Editing an antibody against a DUF2442 domain-containing protein

The target is a DUF2442 domain-containing protein from Pseudomonadota: MTISATEVRFDPDTMWVHLADGRILGVPLAWFPRLNTAGPEDLAQVQITPYGLHWDTLDEDISVPALLAEVPKLAAE

The starting antibody Fv, numbered sequentially along each chain, is: VH: QVQLVQSGAEVKKPGSSVKVSCKASGYIFDDYSISWVRQAPGQGLEWIGGIYPEKGKTNYNAKFQGRVTITVDKSTTTAYMELSSLRSEDTAVYFCARPLGGANSYIMLVWGQGTTVTVSS VL: DIQMTQSPSSLSASVGDRVTITCKASQSISSHLAWYQQKPGKAPKFLIYAASYLGSGVPDRFSGSGSGTDFTLTISSLQPEDFATYFCQQTFITPVTFGQGTKLEIK

The two are predicted to dock like this:
């Protein structure tokens, strides 16, 4: 039951991860300092794989399954 | 459900090494970093370093660089921290902790129970 | 390295009191600050990330605020189980560093 990302978009404080099943995860950039301090050009260089998100220039790797597990628990207001 | 279970207390002589284990369960081991943090008696917390198992990528506090090695065994979902050339000031409780997912997260969501390491002559 | 300084080092308060603990960073860390609770003989327990976001299962009497260099943790109505030592941690740049702790004693 692995759900992949299909698209990633950025607001100033939020990364929006679109999932293959139509869900959208709002991920606070504050979780990932390298993303939070990066310029738009570096953020746009995200590589979407079946299992994760990768940024070469930021040396950052984020697991989509881990985001699915953690966003409901930590992003609750 | 998510658990980090550490190896037992150690008593060591100065100049020796110690290797502490941290057995992880209840989550996908490769998807989350493991950090090591220590606390000397009556003192605050000090980050030692961490590892992201999926890529074997390590990051160490420069204070410990050259004396610490952090490794993982993916088949047993276990992380290890080995500290060499022990001194009396290395006496502390050593914790493993699991941050948020990804290679560079340091928000320590889940902690092991701690391993007491005592260095004495 | 970024030094984290907490105030006060200890305090005593009664059940029901409002308690405020401060944490100061030696340089700006934006909002990349976490708070932990630690009871004697136990591992730290995660409370707050990004200065103000509560962890899952953390009672809403806990709140955090601040950005830049000055941060606070507030307990709005102190309960007996809140007797502990509290640590802040900057999560901005490695080596990630912790404040020296604030011991909160009931009474």
């Amino acid at each position: 039951m692995t759900i992949s990302a299909t698209e990633v978009r950025f607001d100033p404080d939020t990364m929006w991860v679109h999932l293959a099943d139509g869900r959208i995860l709002g991920v606070p950039l504050a979780w990932f300092p390298r993303l939070n301090t990066a310029g738009p050009e570096d953020l746009a260089q995200v590589q979407i794989t079946p299992y994760g998100l990768h940024w070469d220039t930021l040396d950052e790797d984020i697991s989509v399954p881990a985001l699915l597990a953690e966003v409901p628990k930590l992003a609750a207001e | 459900q998510v658990q980090l279970v550490q190896s037992g207390a150690e008593v060591k002589k100065p100049g020796s090494s110690v290797k502490v284990s941290c057995k992880a369960s209840g989550y996908i081991f490769d998807d989350y970093s493991i950090s090591w943090v220590r606390q000397a008696p009556g003192q605050g917390l000090e980050w030692i370093g961490g590892i992201y198992p999926e890529k074997g990528k390590t990051n160490y506090n420069a204070k410990f660089q050259g004396r610490v090695t952090i490794t993982v065994d993916k088949s047993t979902t276990t992380a290890y921290m080995e500290l060499s050339s022990l001194r009396s000031e290395d006496t502390a409780v050593y914790f493993c902790a699991r941050p948020l997912g990804g290679a560079n997260s340091y928000i320590m969501l889940v902690w092991g129970q701690g391993t007491t390491v005592t260095v004495s002559s | 390295d970024i030094q984290m300084t907490q105030s006060p080092s200890s305090l005593s308060a009664s059940v029901g009191d409002r308690v405020t603990i401060t944490c100061k960073a030696s340089q700006s860390i934006s909002s990349h600050l976490a708070w932990y609770q630690q009871k004697p003989g136990k591992a730290p327990k995660f409370l707050i990330y990004a200065a103000s976001y509560l962890g899952s299962g953390v009672p809403d009497r806990f709140s955090g605020s601040g950005s830049g260099t000055d941060f606070t943790l507030t307990i709005s109505s102190l309960q007996p189980e809140d007797f502990a030592t509290y640590f802040c941690q900057q999560t901005f740049i490695t080596p990630v560093t912790f404040g020296q702790g604030t011991k909160l004693e009931i009474k």

All structures and binding outcomes here are computed predictions, and none comes from an experiment.

What does light p.Thr91Tyr + p.Phe92Leu do? The modelled interaction gets stronger, making this the running best. In CDR-L3, Thr91 only grazes target Pro33, whereas tyrosine rests against it and hydrogen-bonds to the target's Ala30 backbone. Leu92 gives up close packing on target Thr37. The new ring plausibly outweighs that loss, though the edits are not tested separately.

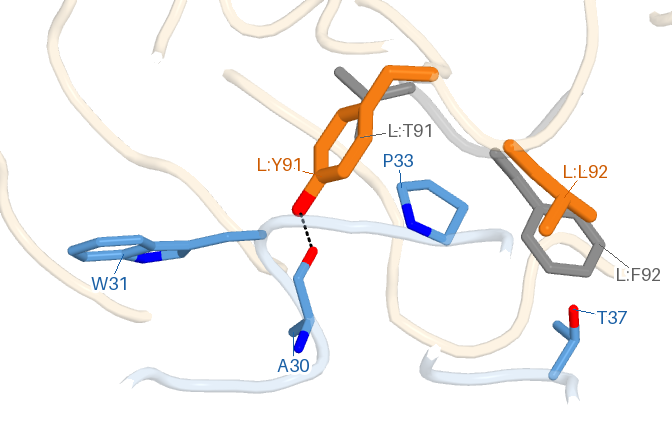
Light p.Thr91Tyr + p.Phe92Leu near target Ala30, Pro33 and Thr37, with old side chains gray, new ones orange and target residues blue. In every panel, a dashed line is a polar contact in that particular model; the description keeps to bonds found in a majority of the models.

How about heavy p.Leu100Phe + p.Gly101Pro + p.Ala103Ser with light p.Ser30Ile? This set is predicted to boost binding and is carried forward. In CDR-H3, Phe100 stays against target Trp31, Pro101 settles onto target Ala66 and Glu70, and Ser103 adds hydrogen bonds to target Glu60 and the Asp61 backbone. Light Ile30 brushes target Thr37. Proline may also stiffen the loop, but no single edit can take the credit.

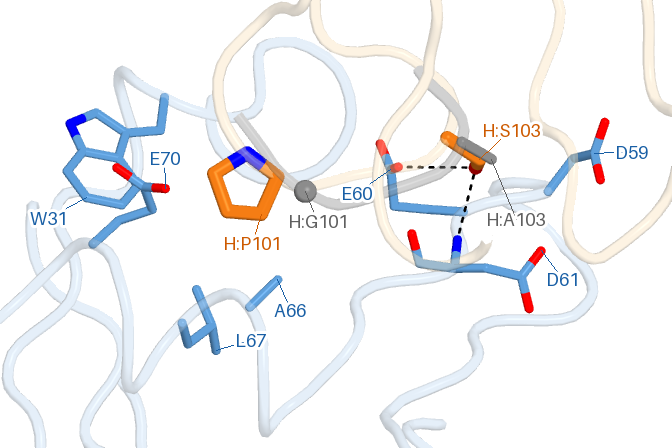
Heavy p.Gly101Pro + p.Ala103Ser with target Glu60, Asp61, Ala66 and Glu70.

What follows from heavy p.Ser103Asp? The modelled interaction gets weaker, so serine stays. Aspartate loses the hydrogen bonds to target Glu60 and sits near the target's acidic Asp59, Glu60 and Asp61. A negative charge on so short a side chain probably cannot escape their repulsion.

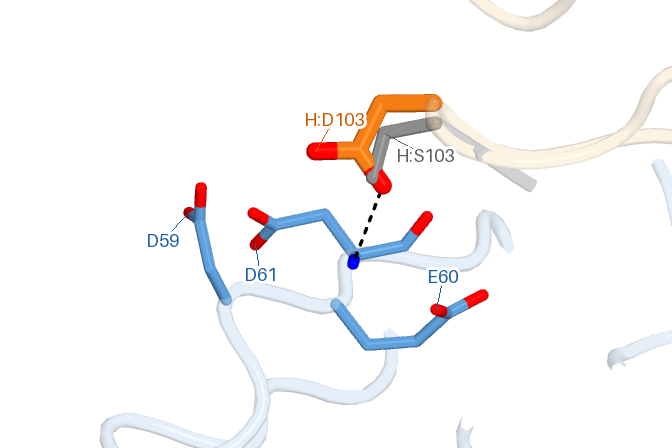
Heavy p.Ser103Asp beside target Asp59, Glu60 and Asp61.

How does heavy p.Tyr32Lys with light p.Leu92Asn fare? The pair is predicted to diminish binding and is dropped. Heavy Tyr32, in CDR-H1, packs against and hydrogen-bonds to target Ala66 and Glu70. Lysine finds no lasting partner, despite a charge that could suit glutamate. Light position 92 is marginal either way, so the missing tyrosine is the likelier cause.

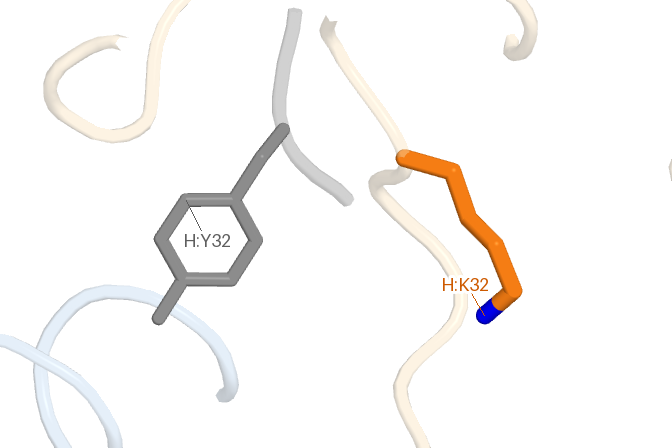
Heavy p.Tyr32Lys, with the old binder overlaid on the new pose.

What happens with heavy p.Asn104Val? The modelled interaction gets much weaker, and asparagine is retained. Valine still lies against target Arg34 and Glu60, but cannot reproduce the amide's hydrogen bonds to them or to the target's Asp59 backbone. Filling space seems insufficient on this charged patch.

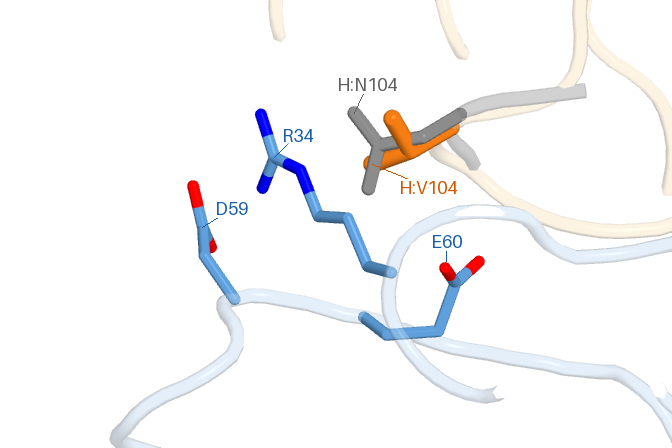
Heavy p.Asn104Val with target Arg34, Asp59 and Glu60.

And heavy p.Phe100Trp + p.Pro101Met? This design is predicted to be very damaging and is set aside. Tryptophan keeps the contact with target Trp31, and methionine reaches beyond proline's partners to target Trp31, Phe32 and Leu67, while light Tyr91 loses its hydrogen bond. The contacts hardly explain so large a drop; crowding or lost loop rigidity might.

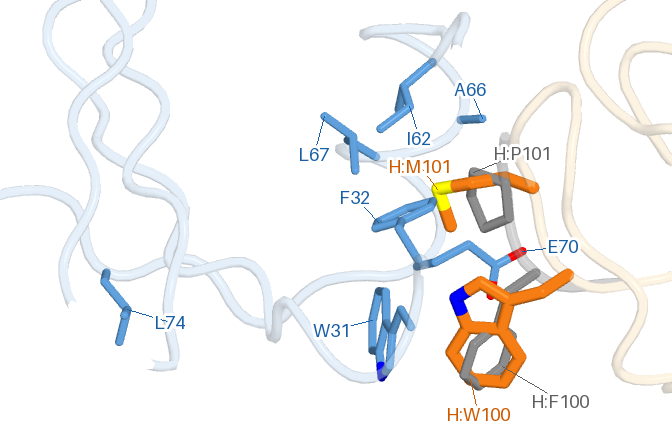
Heavy p.Phe100Trp + p.Pro101Met among target Trp31, Phe32, Ala66, Leu67 and Glu70.

What comes of heavy p.Ile28Tyr + p.Tyr32Val + p.Lys57His with light p.His32Val? These edits are predicted to diminish binding sharply, and none is kept. The complex cannot be placed reliably, so its new contacts are unknown. The replaced side chains include heavy Tyr32, which bonds to target Glu70, heavy Lys57, which pairs with target Asp59, and light His32, which bonds to target Asn36.

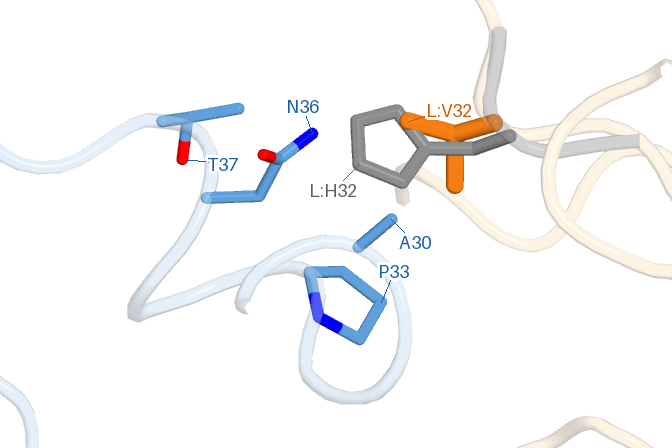
Light p.His32Val near target Pro33 and Asn36.

Where does heavy p.Asp31His + p.Lys57Thr + p.Asn104Tyr + p.Leu109Glu lead? The modelled interaction gets far weaker, and the running best stands. No trustworthy pose emerges. Giving up Asp31's hydrogen bond to target Ser63, Lys57's salt bridge and Asn104's polar network could each contribute.

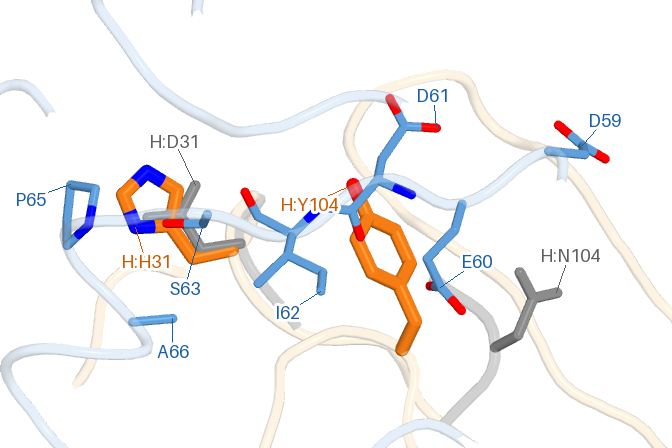
Heavy p.Asp31His + p.Asn104Tyr overlaid on the earlier pose, near target Asp59, Glu60 and Ser63.

What about heavy p.Gly56Asp + p.Pro101Gly with light p.Ile30Ser + p.Tyr91Asn? The combination is predicted to be highly damaging and is discarded. Heavy Gly101 loses proline's fit against target Ala66 and Glu70, and light Asn91 only skims target Pro33, with no bond to Ala30. Heavy Asp56 and light Ser30 make no steady contact, so the two lost rings are the main suspects.

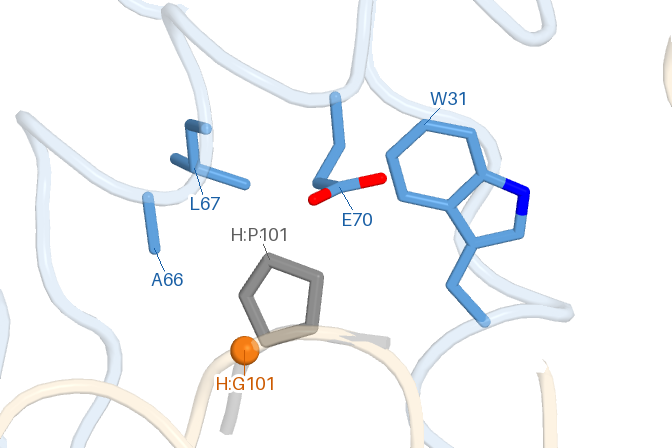
Heavy p.Pro101Gly beside target Ala66 and Glu70.

What is the effect of heavy p.Arg98Ser? This one edit is predicted to diminish binding greatly, so arginine remains. Arg98, at the base of CDR-H3, forms a salt bridge with target Glu70 that short, neutral serine cannot make. The new pose is uncertain, but that charge pair looks like an anchor.

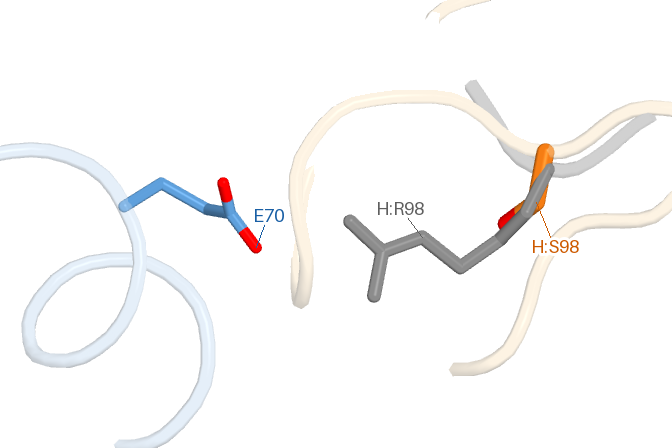
Heavy p.Arg98Ser overlaid on the earlier pose, with target Glu70.

How does light p.Tyr49Leu turn out? It is predicted to be advantageous and joins the running best. This framework position gives up a hydrogen bond to target Trp31 but still packs there, and now meets target Leu74. Heavy Phe100 gains contact with target Phe32 and Glu70, and light Ala50 with target Ala30, although some hydrogen bonds to target Glu60 go. The smaller leucine may let the nonpolar surfaces nest more closely.

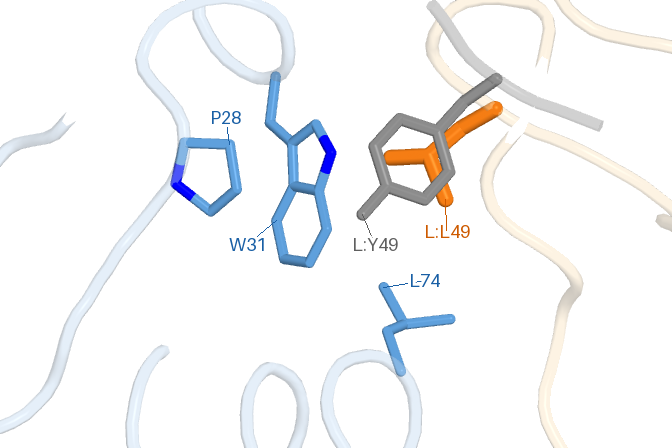
Light p.Tyr49Leu with target Pro28, Trp31 and Leu74.

What does light p.Tyr53Phe bring? It is predicted to be tolerated, with no clear gain, and is not adopted. Either ring in CDR-L2 lies against target Pro28 and Trp31, suggesting that the hydroxyl adds little.

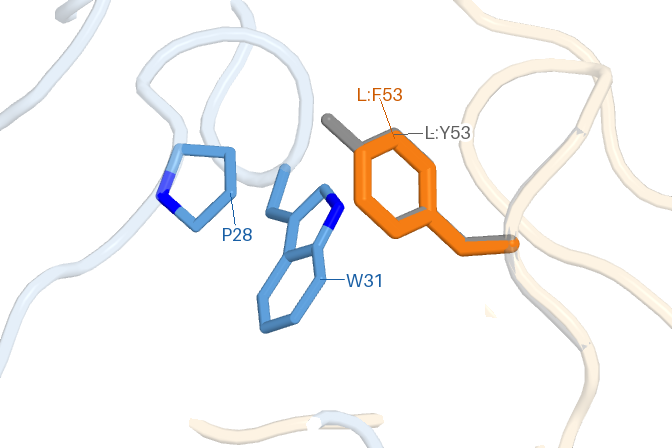
Light p.Tyr53Phe beside target Pro28 and Trp31.

And heavy p.Tyr32Pro with light p.Tyr91Trp? The modelled interaction gets much weaker, so both tyrosines stay. There is no dependable pose to inspect. Proline cannot supply tyrosine's hydrogen bond to target Glu70, and tryptophan may fit less well at target Pro33, but their effects cannot be separated.

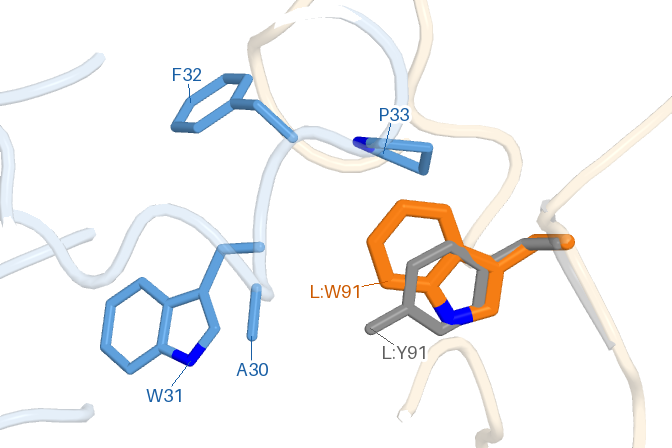
Light p.Tyr91Trp overlaid on the earlier pose, near target Trp31 and Pro33.

How about heavy p.Leu109His with light p.Ile30Lys? Predicted binding is essentially unchanged, and the running best holds. Lysine turns a glancing contact into a hydrogen bond with the target's Asn36 backbone, while histidine, like leucine, scarcely reaches target Glu70. Both positions appear peripheral.

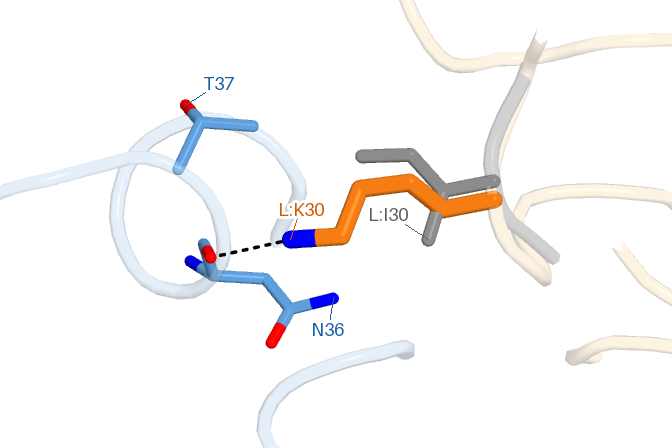
Light p.Ile30Lys near target Asn36 and Thr37.

What happens with heavy p.Ser103Glu? The edit is predicted to be tolerated, leaving the running best as it is. Glutamate keeps serine's contacts despite approaching target Asp59 and Glu60. At target Asp61, heavy Tyr52 gains a hydrogen bond as heavy Lys55 loses its salt bridge. Being longer than aspartate, glutamate may steer its charge away more easily, though the two edits start from different designs.

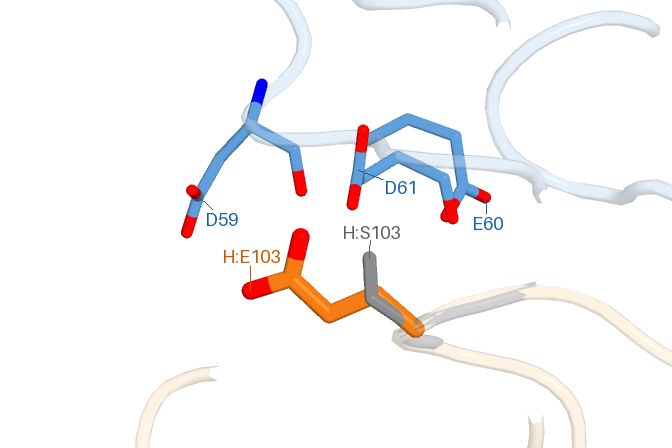
Heavy p.Ser103Glu with target Asp59, Glu60 and Asp61.

How does heavy p.Phe100Ile + p.Gly102Phe fare? It is predicted to be severely damaging and goes no further. Isoleucine keeps target Trp31 but loses Phe32, Glu70 and Leu74. Heavy Phe102 presses on target Trp31, Phe32, Pro33, Glu60 and Ile62, whereas glycine hardly touches the surface. The lost ring at 100 could be responsible, as could loop strain from replacing glycine.

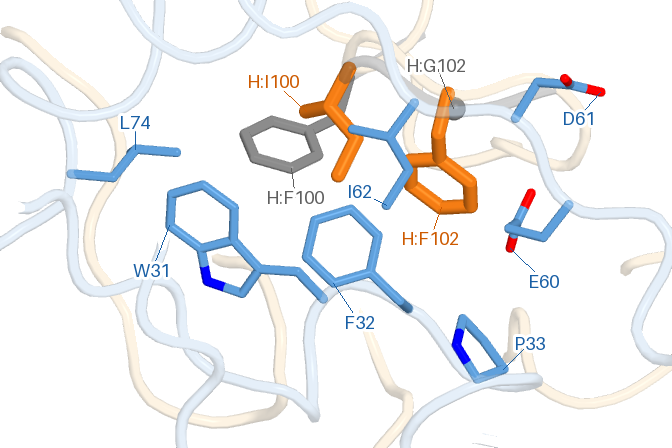
Heavy p.Phe100Ile + p.Gly102Phe among target Trp31, Phe32, Ile62 and Leu74.

What follows from heavy p.Tyr32Asn with light p.His32Trp? The modelled interaction gets far weaker, and neither edit is kept. Asparagine loses tyrosine's hold on target Ala66 and Glu70, while tryptophan trades histidine's hydrogen bond to target Asn36 for one to the Ala30 backbone. The pose shifts, suggesting that the original side chains help seat the antibody.

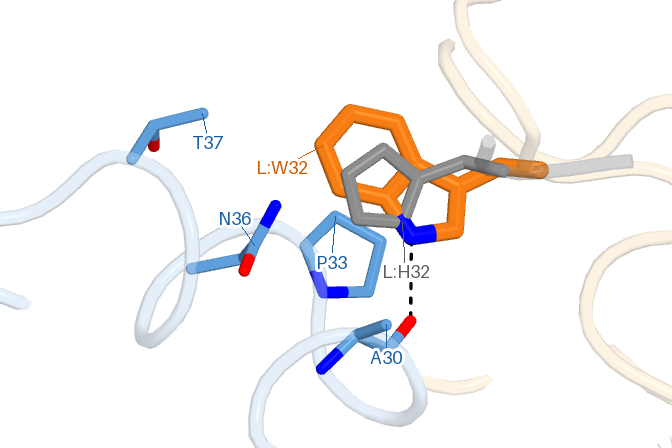
Light p.His32Trp near target Ala30, Pro33 and Asn36.

What comes of heavy p.Tyr32Gln + p.Lys57Arg with light p.Leu49Phe + p.Tyr91Trp? This design is predicted to diminish binding steeply and is dropped. Heavy Arg57 preserves the salt bridge to target Asp59, and light Trp91 adds contact with target Trp31. However, heavy Gln32 loses target Glu70 and light Phe49 loses target Leu74, which may matter more.

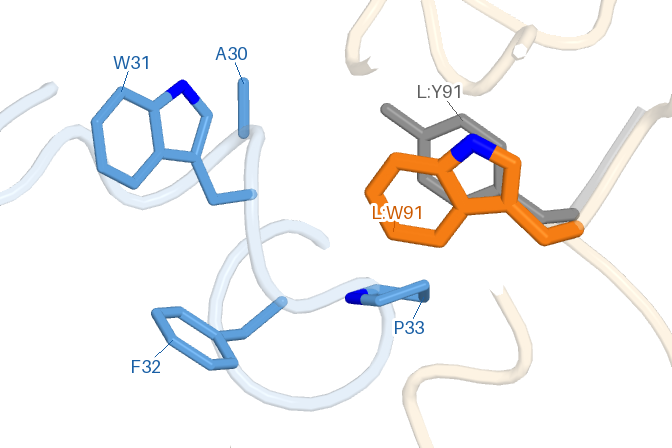
Light p.Tyr91Trp with target Trp31 and Pro33.

The best design overall carries heavy p.Leu100Phe + p.Gly101Pro + p.Ala103Ser and light p.Ser30Ile + p.Tyr49Leu + p.Thr91Tyr + p.Phe92Leu. It has a confidently modelled interface and is predicted to bind far better than the start: VH: QVQLVQSGAEVKKPGSSVKVSCKASGYIFDDYSISWVRQAPGQGLEWIGGIYPEKGKTNYNAKFQGRVTITVDKSTTTAYMELSSLRSEDTAVYFCARPFPGSNSYIMLVWGQGTTVTVSS VL: DIQMTQSPSSLSASVGDRVTITCKASQSIISHLAWYQQKPGKAPKFLILAASYLGSGVPDRFSGSGSGTDFTLTISSLQPEDFATYFCQQYLITPVTFGQGTKLEIK

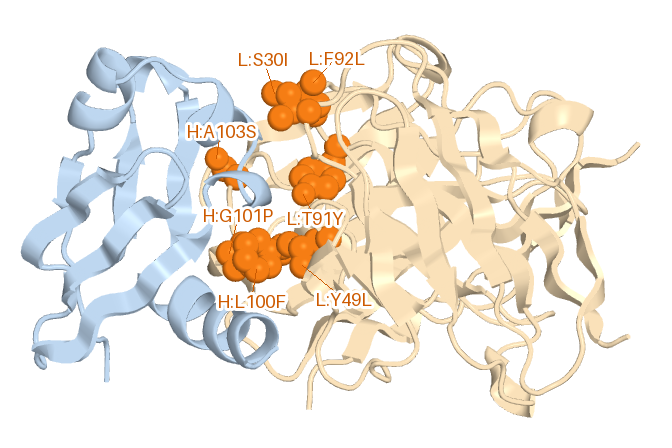
The final complex, with the target pale blue, the binder pale orange and the changed side chains as orange spheres.

For this target, the predictions favor fitted nonpolar packing around its Trp31, Pro33 and Leu74, supplied by heavy Phe100, light Leu49, light Tyr91 and an aromatic ring at light 53. Around target Ala66 and Glu70, they favor heavy Arg98's positive charge, heavy Tyr32's ring and hydroxyl, and compact heavy Pro101. The target's acidic Asp59 to Asp61 stretch suits hydrogen bonds from heavy Ser103 and Asn104, with heavy Lys55 and Lys57 nearby. Heavy Asp31 and light His32 add hydrogen bonds to target Ser63 and Asn36.

The clearest predicted penalties come from giving up heavy Arg98 or Asn104, or placing aspartate at heavy 103. Combined edits also argue against replacing heavy Tyr32 or adding bulk at heavy 101 and 102, where extra contacts accompany much weaker predicted binding.